# Reading swaps in a minibinder against a DUF1801 protein

The target is a DUF1801 domain-containing protein from Bacteroidota.

Target sequence: MTTVEFLKSYDPKVQEICLHLREIARELLNDSEEILFAGWKNFSYGTADSRADKDLIIYIAPFEESINLGFYRGANLPDKKKLLKGTGKLLRHLKIKSMADYDISDIEQLIFEAKTKRQGTK

Starting binder sequence: SQEDLEEKILEYAWELSVLLGSIKDPALKKSVKEIVAIVQGMSVKAATQAVLNRLKELEDKVIAEQ

A model of the two together, with the target as the first chain:
């Protein structure tokens, strides 16, 4: 099953937002693999050197009326504007109902920090 | 809400699945494997606060072992 096929079951607005985030992720994480985790209801981006989930950077998780753009090491990201949500030890996310909910540059900066943080832990 | 509960269950279960390879205590590792498998097979409508509380408890134990 492809990422596009996975998204087909969701509301058209949710699909559109996911595809927009996907294009941003493909541009900013162009050295990463896109991995569909259908059982976890997300698609993710990580390094090509890993077949394990440990090297993942971000995920995009659709819901009925919203999308989570998630960060696998989100608890350790600089978040000066306090945009990130989440209560676990590792994961943080932006909850998105419309692309207008966030300044695109803030989204891009978080993805860049997530990529840099992962590279720095090597 | 039920959607918020599901979201948190998926997030905590995913975190535990990422940490699984680093778990040293075999009993703890088995408990984590079992709850992660349950969450992966679970309908989102079967999400409960009890499942979330168990996931949080297991995550705390895993972090303490590190």
């Amino acid at each position: 099953m492809t990422t596009v096929e996975f998204l087909k079951s969701y509301d058209p607005k949710v699909q559109e937002i996911c595809l927009h985030l996907r294009e941003i992720a493909r541009e900013l994480l162009n050295d990463s693999e896109e991995i569909l985790f259908a059982g976890w209801k997300n698609f993710s981006y990580g390094t090509a050197d890993s077949r394990a989930d440990k090297d993942l950077i971000i995920y995009i998780a659709p819901f009925e009326e919203s999308i989570n753009l998630g960060f696998y090491r989100g608890a350790n990201l600089p978040d000066k504007k306090k945009l990130l949500k989440g209560t676990g030890k590792l994961l943080r996310h932006l909850k998105i109902k419309s692309m207008a909910d966030y300044d695109i540059s803030d989204i891009e900066q978080l993805i860049f920090e997530a990529k840099t943080k992962r590279q720095g832990t090597k | 809400s039920q959607e918020d509960l599901e979201e948190k269950i998926l997030e905590y279960a995913w975190e535990l699945s990422v940490l699984l390879g680093s778990i040293k205590d075999p009993a703890l590792k088995k408990s984590v494997k079992e709850i992660v498998a349950i969450v992966q097979g679970m309908s989102v409508k079967a999400a409960t606060q009890a499942v979330l509380n168990r996931l949080k408890e297991l995550e705390d134990k895993v972090i303490a072992e590190q």

All structures and binding effects described here are computed, and none is measured.

## 1. Ile63Phe

Swapping Ile63 for Phe in the binder's third helix is predicted to be strongly beneficial. Both side chains rest against target Lys89, but a flat ring may cover the lysine's hydrocarbon stem better than branched isoleucine does. Elsewhere, binder Val18 and Leu19 gain contacts with target Asp53, while hydrogen bonds to target Asn68 and the Lys89 backbone disappear, so the effect may not be purely local. This design becomes the parent sequence, on which further swaps are made.

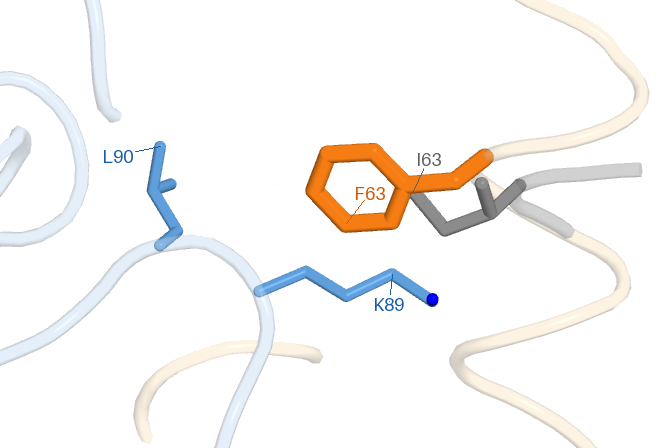
Ile63Phe beside target Lys89 and Leu90, with the old side chain in gray, the new one in orange and target residues in blue. Throughout, dashed lines are the polar contacts of just the one model drawn; the discussion ignores those that don't recur across predictions.

## 2. Glu7Leu/Glu15Gln

Glu7Leu/Glu15Gln, in the first helix, gives a much poorer predicted binder and is set aside. Binder position 7 trades a salt bridge with target Lys95 for packing against the target's own Phe63. Binder Gln15 still hydrogen-bonds to the backbone of target Leu90 and Leu91 but stops packing on Leu90. A neutral amide may hold that loop less firmly than a carboxylate, though either swap could be responsible.

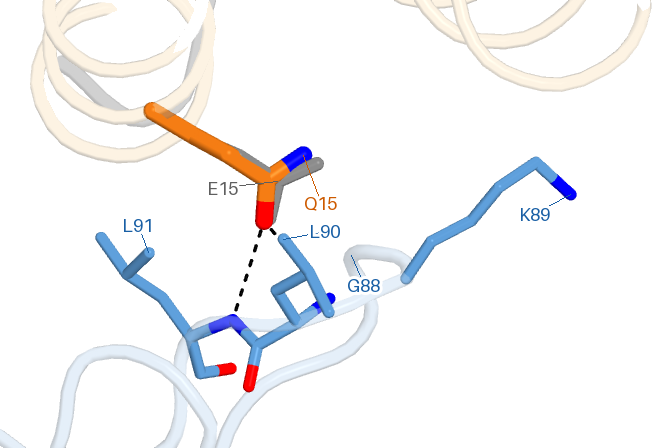
Glu15Gln with target Gly88, Lys89, Leu90 and Leu91.

## 3. Gln40Val/Phe63Trp

The predicted effect of Gln40Val/Phe63Trp is negative, so the parent sequence stays. In the binder's second helix, Val40 touches target Trp40 as glutamine did, while binder Trp63 extends from target Lys89 to Leu90. However, binder Tyr12 and Val18 lose hydrogen bonds to the target backbone. The larger ring may shift how the binder sits, but its effect cannot be separated from the valine's.

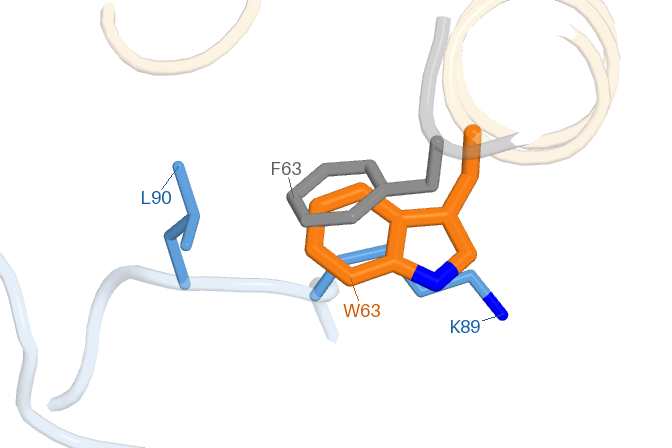
Phe63Trp next to target Lys89 and Leu90.

## 4. Glu11Trp/Gln40Asn

Glu11Trp/Gln40Asn is expected to hurt and is not kept. Glu11, in the binder's first helix, hydrogen-bonds to Tyr59 and His93 on the target's strands and leans on target Leu91. Tryptophan makes neither bond and only grazes target Asn68 and Leu91. Since binder Asn40 still meets target Trp40, the missing polar contacts at position 11 seem the likelier cause.

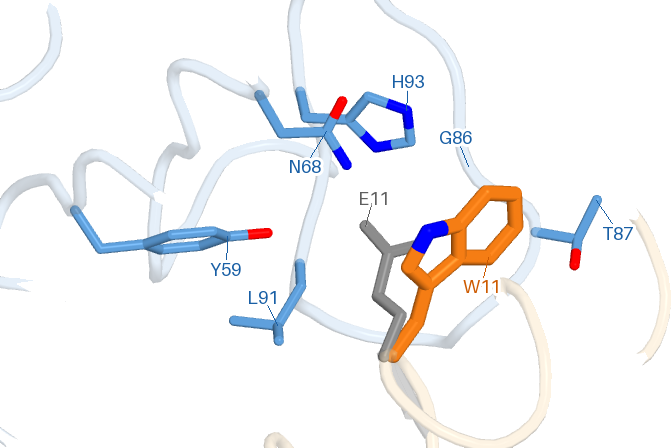
Glu11Trp among target residues including Tyr59, Asn68, Leu91 and His93.

## 5. Glu7Gln/Ser17Gln

The first-helix pair Glu7Gln/Ser17Gln is computed to be favorable. Binder Gln7 replaces the salt bridge to target Lys95 with a hydrogen bond and also lies against target Phe63. Binder position 17 gives up a hydrogen bond to target Arg51 and meets target Trp40 instead. Glutamine offers both a packing surface and a polar tip, which may outweigh the accompanying loss of contacts with target Asp53. Both swaps join the parent sequence, their separate contributions unknown.

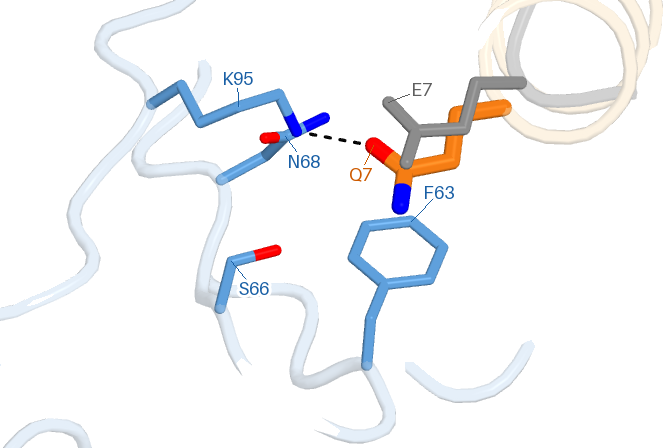
Glu7Gln with target Phe63, Ser66, Asn68 and Lys95.

## 6. Gln7Leu/Leu10Trp

Gln7Leu/Leu10Trp is predicted to be deleterious and is dropped. Binder Leu7 stays against target Phe63 but cannot hydrogen-bond to Lys95. One helical turn along, binder Leu10 had touched both target Trp40 and Phe63; tryptophan instead reaches target Tyr59 and Ala61 and bonds to the Trp40 backbone. The new contacts apparently fail to make up for those they replace.

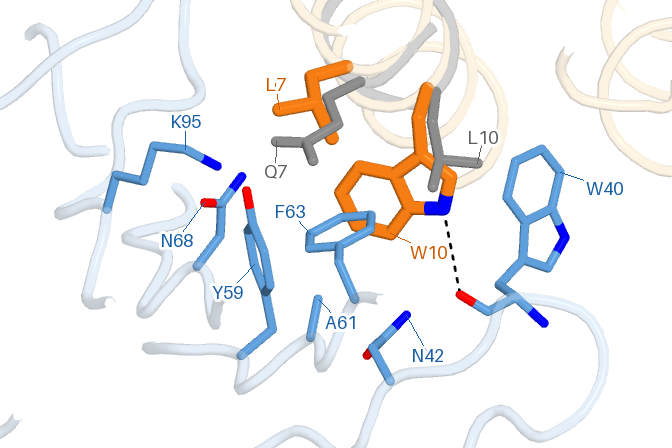
Leu10Trp and Gln7Leu with target residues including Trp40, Tyr59, Ala61, Phe63 and Lys95.

## 7. Leu10Tyr/Phe63Asp

With Leu10Tyr/Phe63Asp, the design is a poorer predicted binder than the parent sequence, which is retained. Binder Tyr10 keeps leucine's packing partners and adds hydrogen bonds to target Asn42 and the Trp40 backbone. Binder Asp63 forms a salt bridge with target Lys89 but lacks the ring's contact with Leu90. Meanwhile, binder Asp60 loses its own bridge to that lysine and binder Glu59 stops packing on it, so the new charge pair may simply displace existing interactions.

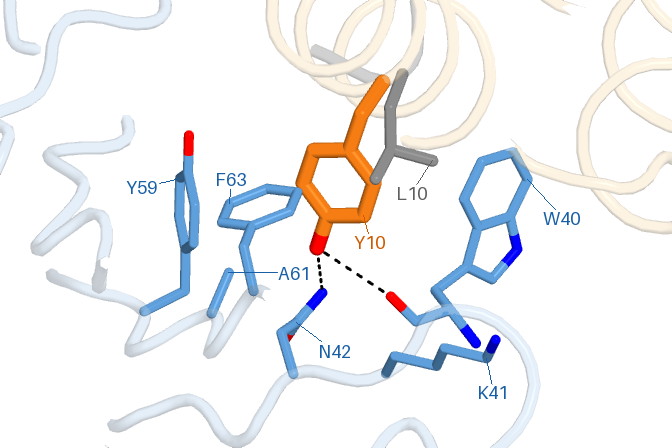
Leu10Tyr near target residues including Trp40, Asn42, Ala61 and Phe63.

## 8. Ala13Tyr/Glu15Ile

Ala13Tyr/Glu15Ile has a large negative predicted effect and is not carried forward. Binder Ile15 still touches target Leu90, but its hydrocarbon side chain cannot reproduce glutamate's hydrogen bonds to the Leu90 and Leu91 backbone. Binder Tyr13 hardly reaches target Trp40, against which alanine sat, and binder Val36 and Gln40 also lose their packing on that residue. The pair plausibly disturbs two parts of the interface at once.

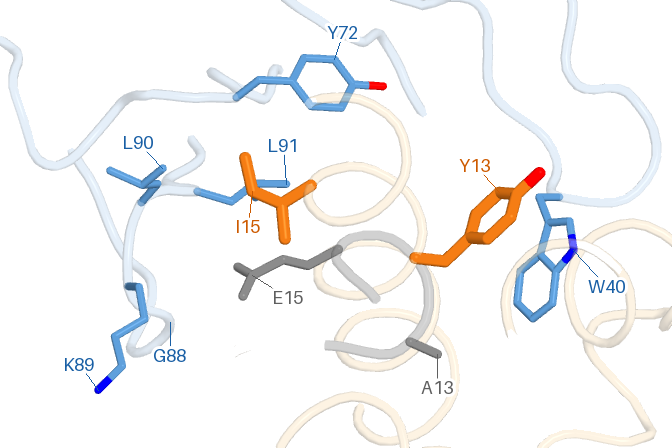
Glu15Ile and Ala13Tyr with target residues including Trp40, Leu90 and Leu91.

## 9. Gln7Glu/Trp14His

Gln7Glu/Trp14His is computed to be highly unfavorable, leaving the parent sequence unchanged. Trp14, in the binder's first helix, nestles among target Phe37, Trp40, Asn42 and Tyr72 and hydrogen-bonds to Tyr72. The smaller histidine retains only Trp40. Binder Glu7 regains its salt bridge with target Lys95. Lost aromatic packing is probably the main cost, although reversing the earlier swap at position 7 may contribute.

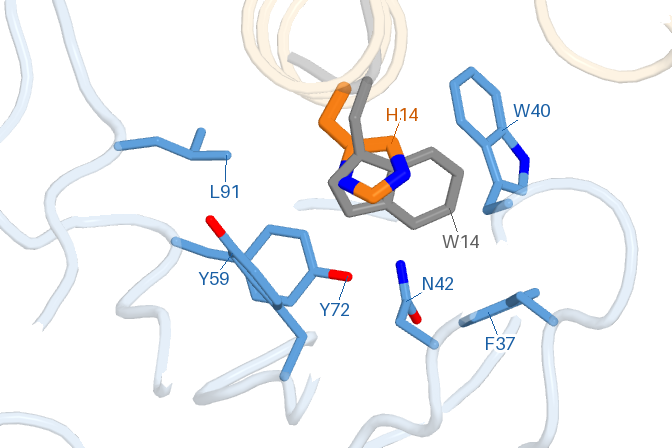
Trp14His with target residues including Phe37, Trp40, Asn42 and Tyr72.

## 10. Gln40Phe/Asp60Trp

Introducing Gln40Phe/Asp60Trp is expected to hurt, and neither swap is adopted. Binder Phe40 remains against target Trp40 but forfeits glutamine's hydrogen bond to the target Gly39 backbone. In the third helix, binder Trp60 finds no lasting partner, whereas aspartate paired with target Lys89. Each swap thus removes a polar interaction without reaching a new residue, which may explain the result.

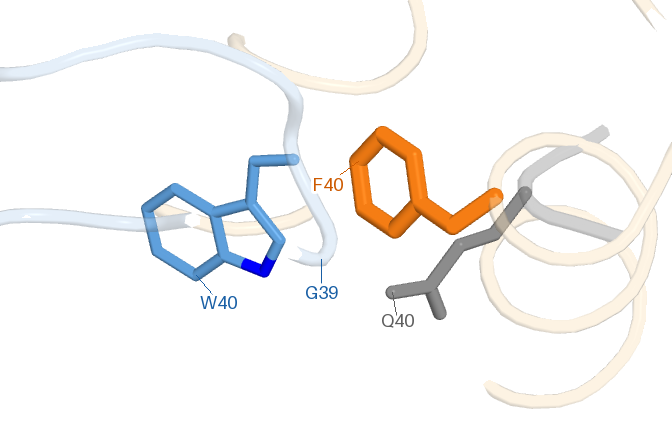
Gln40Phe beside target Gly39 and Trp40.

## 11. Asp4Glu

Asp4Glu is predicted to be neutral. This position near the start of the binder's first helix makes no steady contact with the target as either residue, so lengthening the side chain while keeping its charge presumably matters little. The parent sequence keeps Asp4.

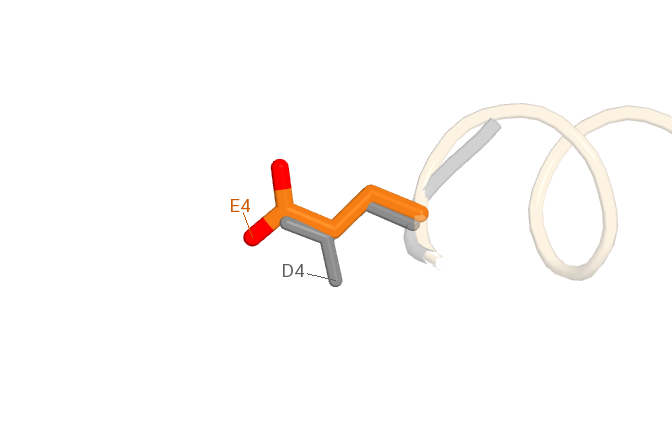
Asp4Glu, with no target residue near enough to be drawn.

## 12. Gln7Tyr

On its own, Gln7Tyr yields a poorer predicted binder, so glutamine stays. Tyrosine lies against target Phe63 and Lys95 but does not make glutamine's hydrogen bond to the lysine, and binder Leu10 loses contact with target Trp40. This single swap suggests that a flexible polar side chain suits the site better than a bulky ring.

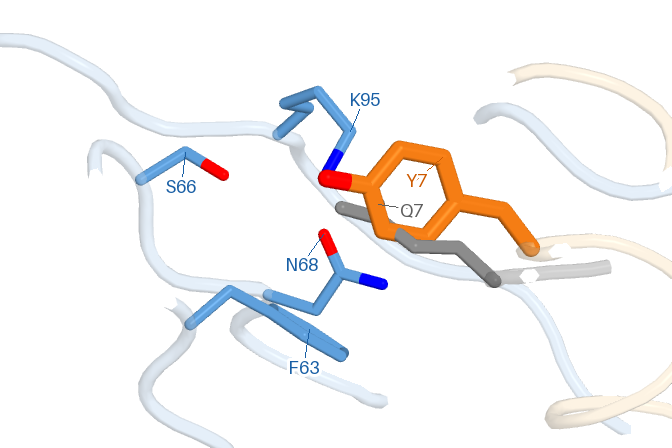
Gln7Tyr with target Phe63, Ser66, Asn68 and Lys95.

## 13. Leu10Tyr/Ala13Leu

For Leu10Tyr/Ala13Leu the predicted effect is negative, and the parent sequence stands. Binder Tyr10 again bonds to target Asn42 and the Trp40 backbone, but loses leucine's packing on Trp40. Binder Leu13 touches that tryptophan as alanine did. Nearby, binder Tyr12 and Glu15 lose hydrogen bonds to the backbone of target Gly88 and Leu91, respectively. Extra bulk on this helix may compromise its fit against the target loop.

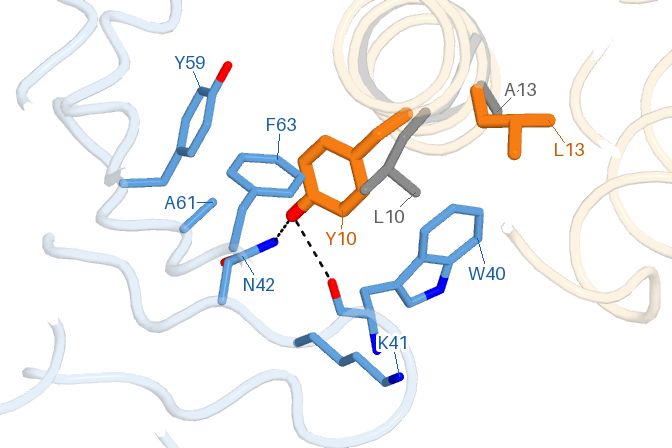
Leu10Tyr and Ala13Leu with target residues including Trp40, Asn42, Ala61 and Phe63.

## 14. Glu6Tyr/Ala13Gly

Glu6Tyr/Ala13Gly is expected to help. Binder Glu6 has no steady partner in the parent sequence, whereas tyrosine at this first-helix position packs against target Phe63. Binder Gly13 only brushes target Trp40, but binder Val39 now reaches that residue. The added aromatic contact may be useful, and removing alanine's methyl group may let the second helix settle closer, despite glycine's usual cost to helix stability. Neither swap can be credited alone, and both enter the parent sequence.

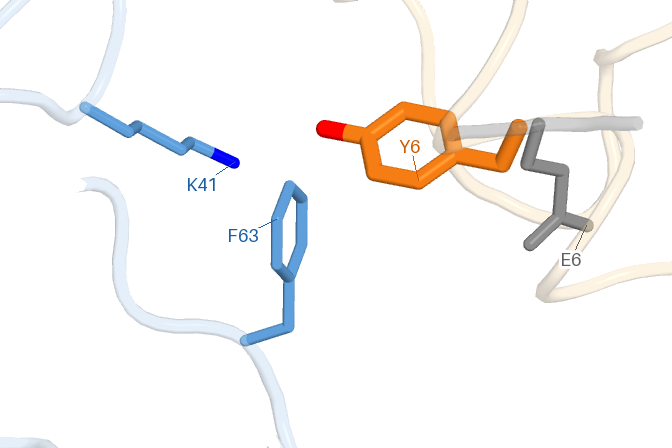
Glu6Tyr beside target Lys41 and Phe63.

## 15. Val39Met/Glu59Phe

Val39Met/Glu59Phe is predicted to be strongly deleterious and is discarded. Binder Met39 preserves valine's contact with target Trp40. In the third helix, binder Glu59 had lain against target Gly88 and Lys89 and hydrogen-bonded to the Lys89 backbone; phenylalanine keeps only the Gly88 contact. Binder Glu11 also loses its bond to target Tyr59, and binder Tyr12 its bond to the target Thr87 backbone. A disrupted polar network is a plausible cause, though methionine's length could also matter.

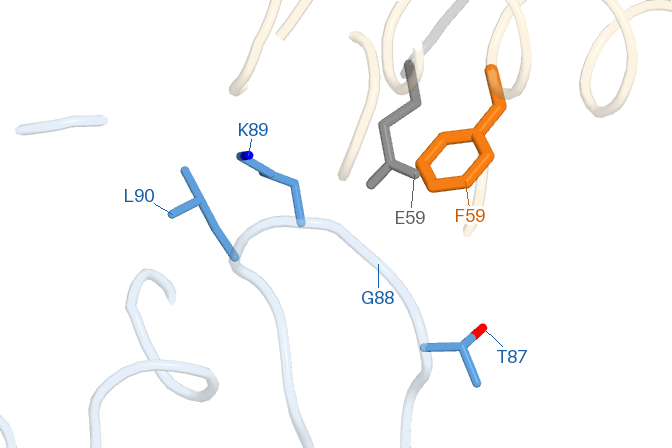
Glu59Phe with target Thr87, Gly88, Lys89 and Leu90.

## 16. Tyr6Glu/Tyr12Leu

The combination Tyr6Glu/Tyr12Leu is computed to be unfavorable, so both tyrosines remain. Returning binder position 6 to glutamate removes its contact with target Phe63. Binder Tyr12 hydrogen-bonds to target Thr87 and to the backbone of Thr87 and Gly88, while leucine scarcely reaches Gly88. Tyrosine's length and hydroxyl appear well matched to this loop, although the two losses cannot be weighed separately.

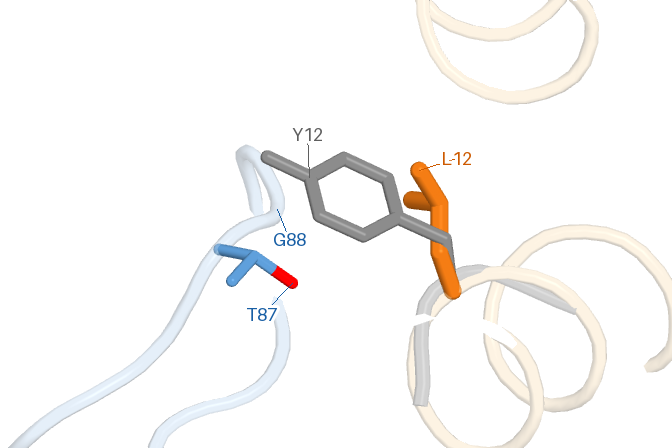
Tyr12Leu next to target Thr87 and Gly88.

## 17. Gln40Glu

The predicted effect of Gln40Glu is neutral, and the parent sequence keeps glutamine. Glutamate still rests against target Gly39 and Trp40, but exchanges the hydrogen bond to the Gly39 backbone for a salt bridge with target Arg51. With shape preserved, one polar interaction may roughly compensate for the other.

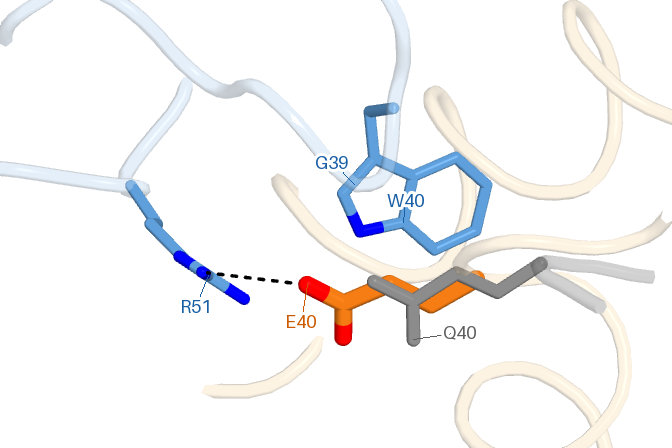
Gln40Glu with target Gly39, Trp40 and Arg51.

## 18. Gln7His/Glu11Ile

Gln7His/Glu11Ile makes a poorer predicted binder and is not retained. Binder His7 reproduces glutamine's contacts with target Phe63 and Lys95. Binder Ile11 still touches target Leu91 but cannot hydrogen-bond to Tyr59 or His93, and binder Tyr6 and Leu10 also lose some packing. As in design 4, removing Glu11 looks costly, though again it is not the only change.

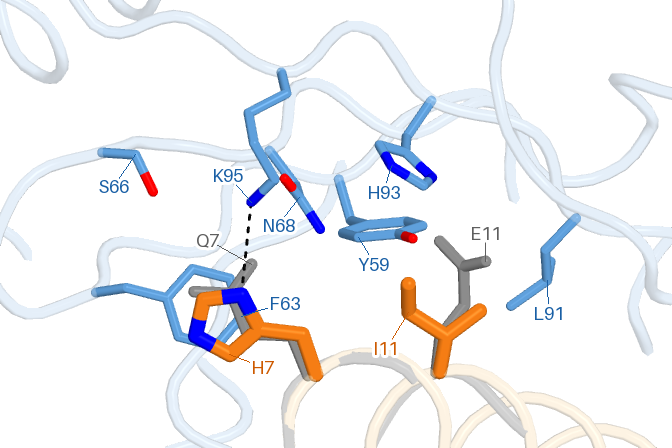
Glu11Ile and Gln7His with target residues including Tyr59, Phe63, Leu91, His93 and Lys95.

## The best design and what this target wants

Design 14 ranks highest in the series. It carries Glu6Tyr/Glu7Gln/Ala13Gly/Ser17Gln/Ile63Phe, is a far better predicted binder than the starting sequence, and has a confidently modelled interface.

Final binder sequence: SQEDLYQKILEYGWELQVLLGSIKDPALKKSVKEIVAIVQGMSVKAATQAVLNRLKELEDKVFAEQ

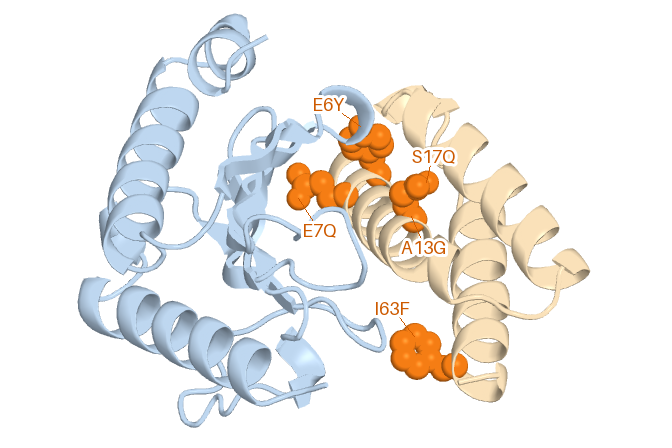
The whole final complex, with the target in pale blue, the binder in pale orange and side chains that differ from the start as orange spheres.

The predictions favor a first helix that combines aromatic packing with well-placed polar groups. Binder Trp14 fits among target Phe37, Trp40 and Tyr72, while binder Leu10 spans target Trp40 and Phe63. Binder Glu11 bonds to target Tyr59 and His93, and binder Tyr12 and Glu15 hold the backbone of the target loop from Thr87 to Leu91. Beside target Phe63, the favored binder residues are an aromatic Tyr6 and a polar Gln7 that also reaches target Lys95.

Around target Trp40, the models prefer a very small residue at binder position 13, accompanied by Gln17, valines at 36 and 39, and glutamine or glutamate at 40. At target Lys89, they favor the binder's acidic Glu59 and Asp60 together with its Phe63, the one swap predicted to help in isolation.

The predictions argue against replacing the binder's hydrogen-bonding side chains with hydrophobic ones, shrinking Trp14, or enlarging positions 10 and 13. Most of that evidence comes from paired swaps, so the overall pattern is firmer than any single assignment: added packing tends to be favored only when the polar contacts at binder positions 11, 12, 15, 59 and 60 largely survive.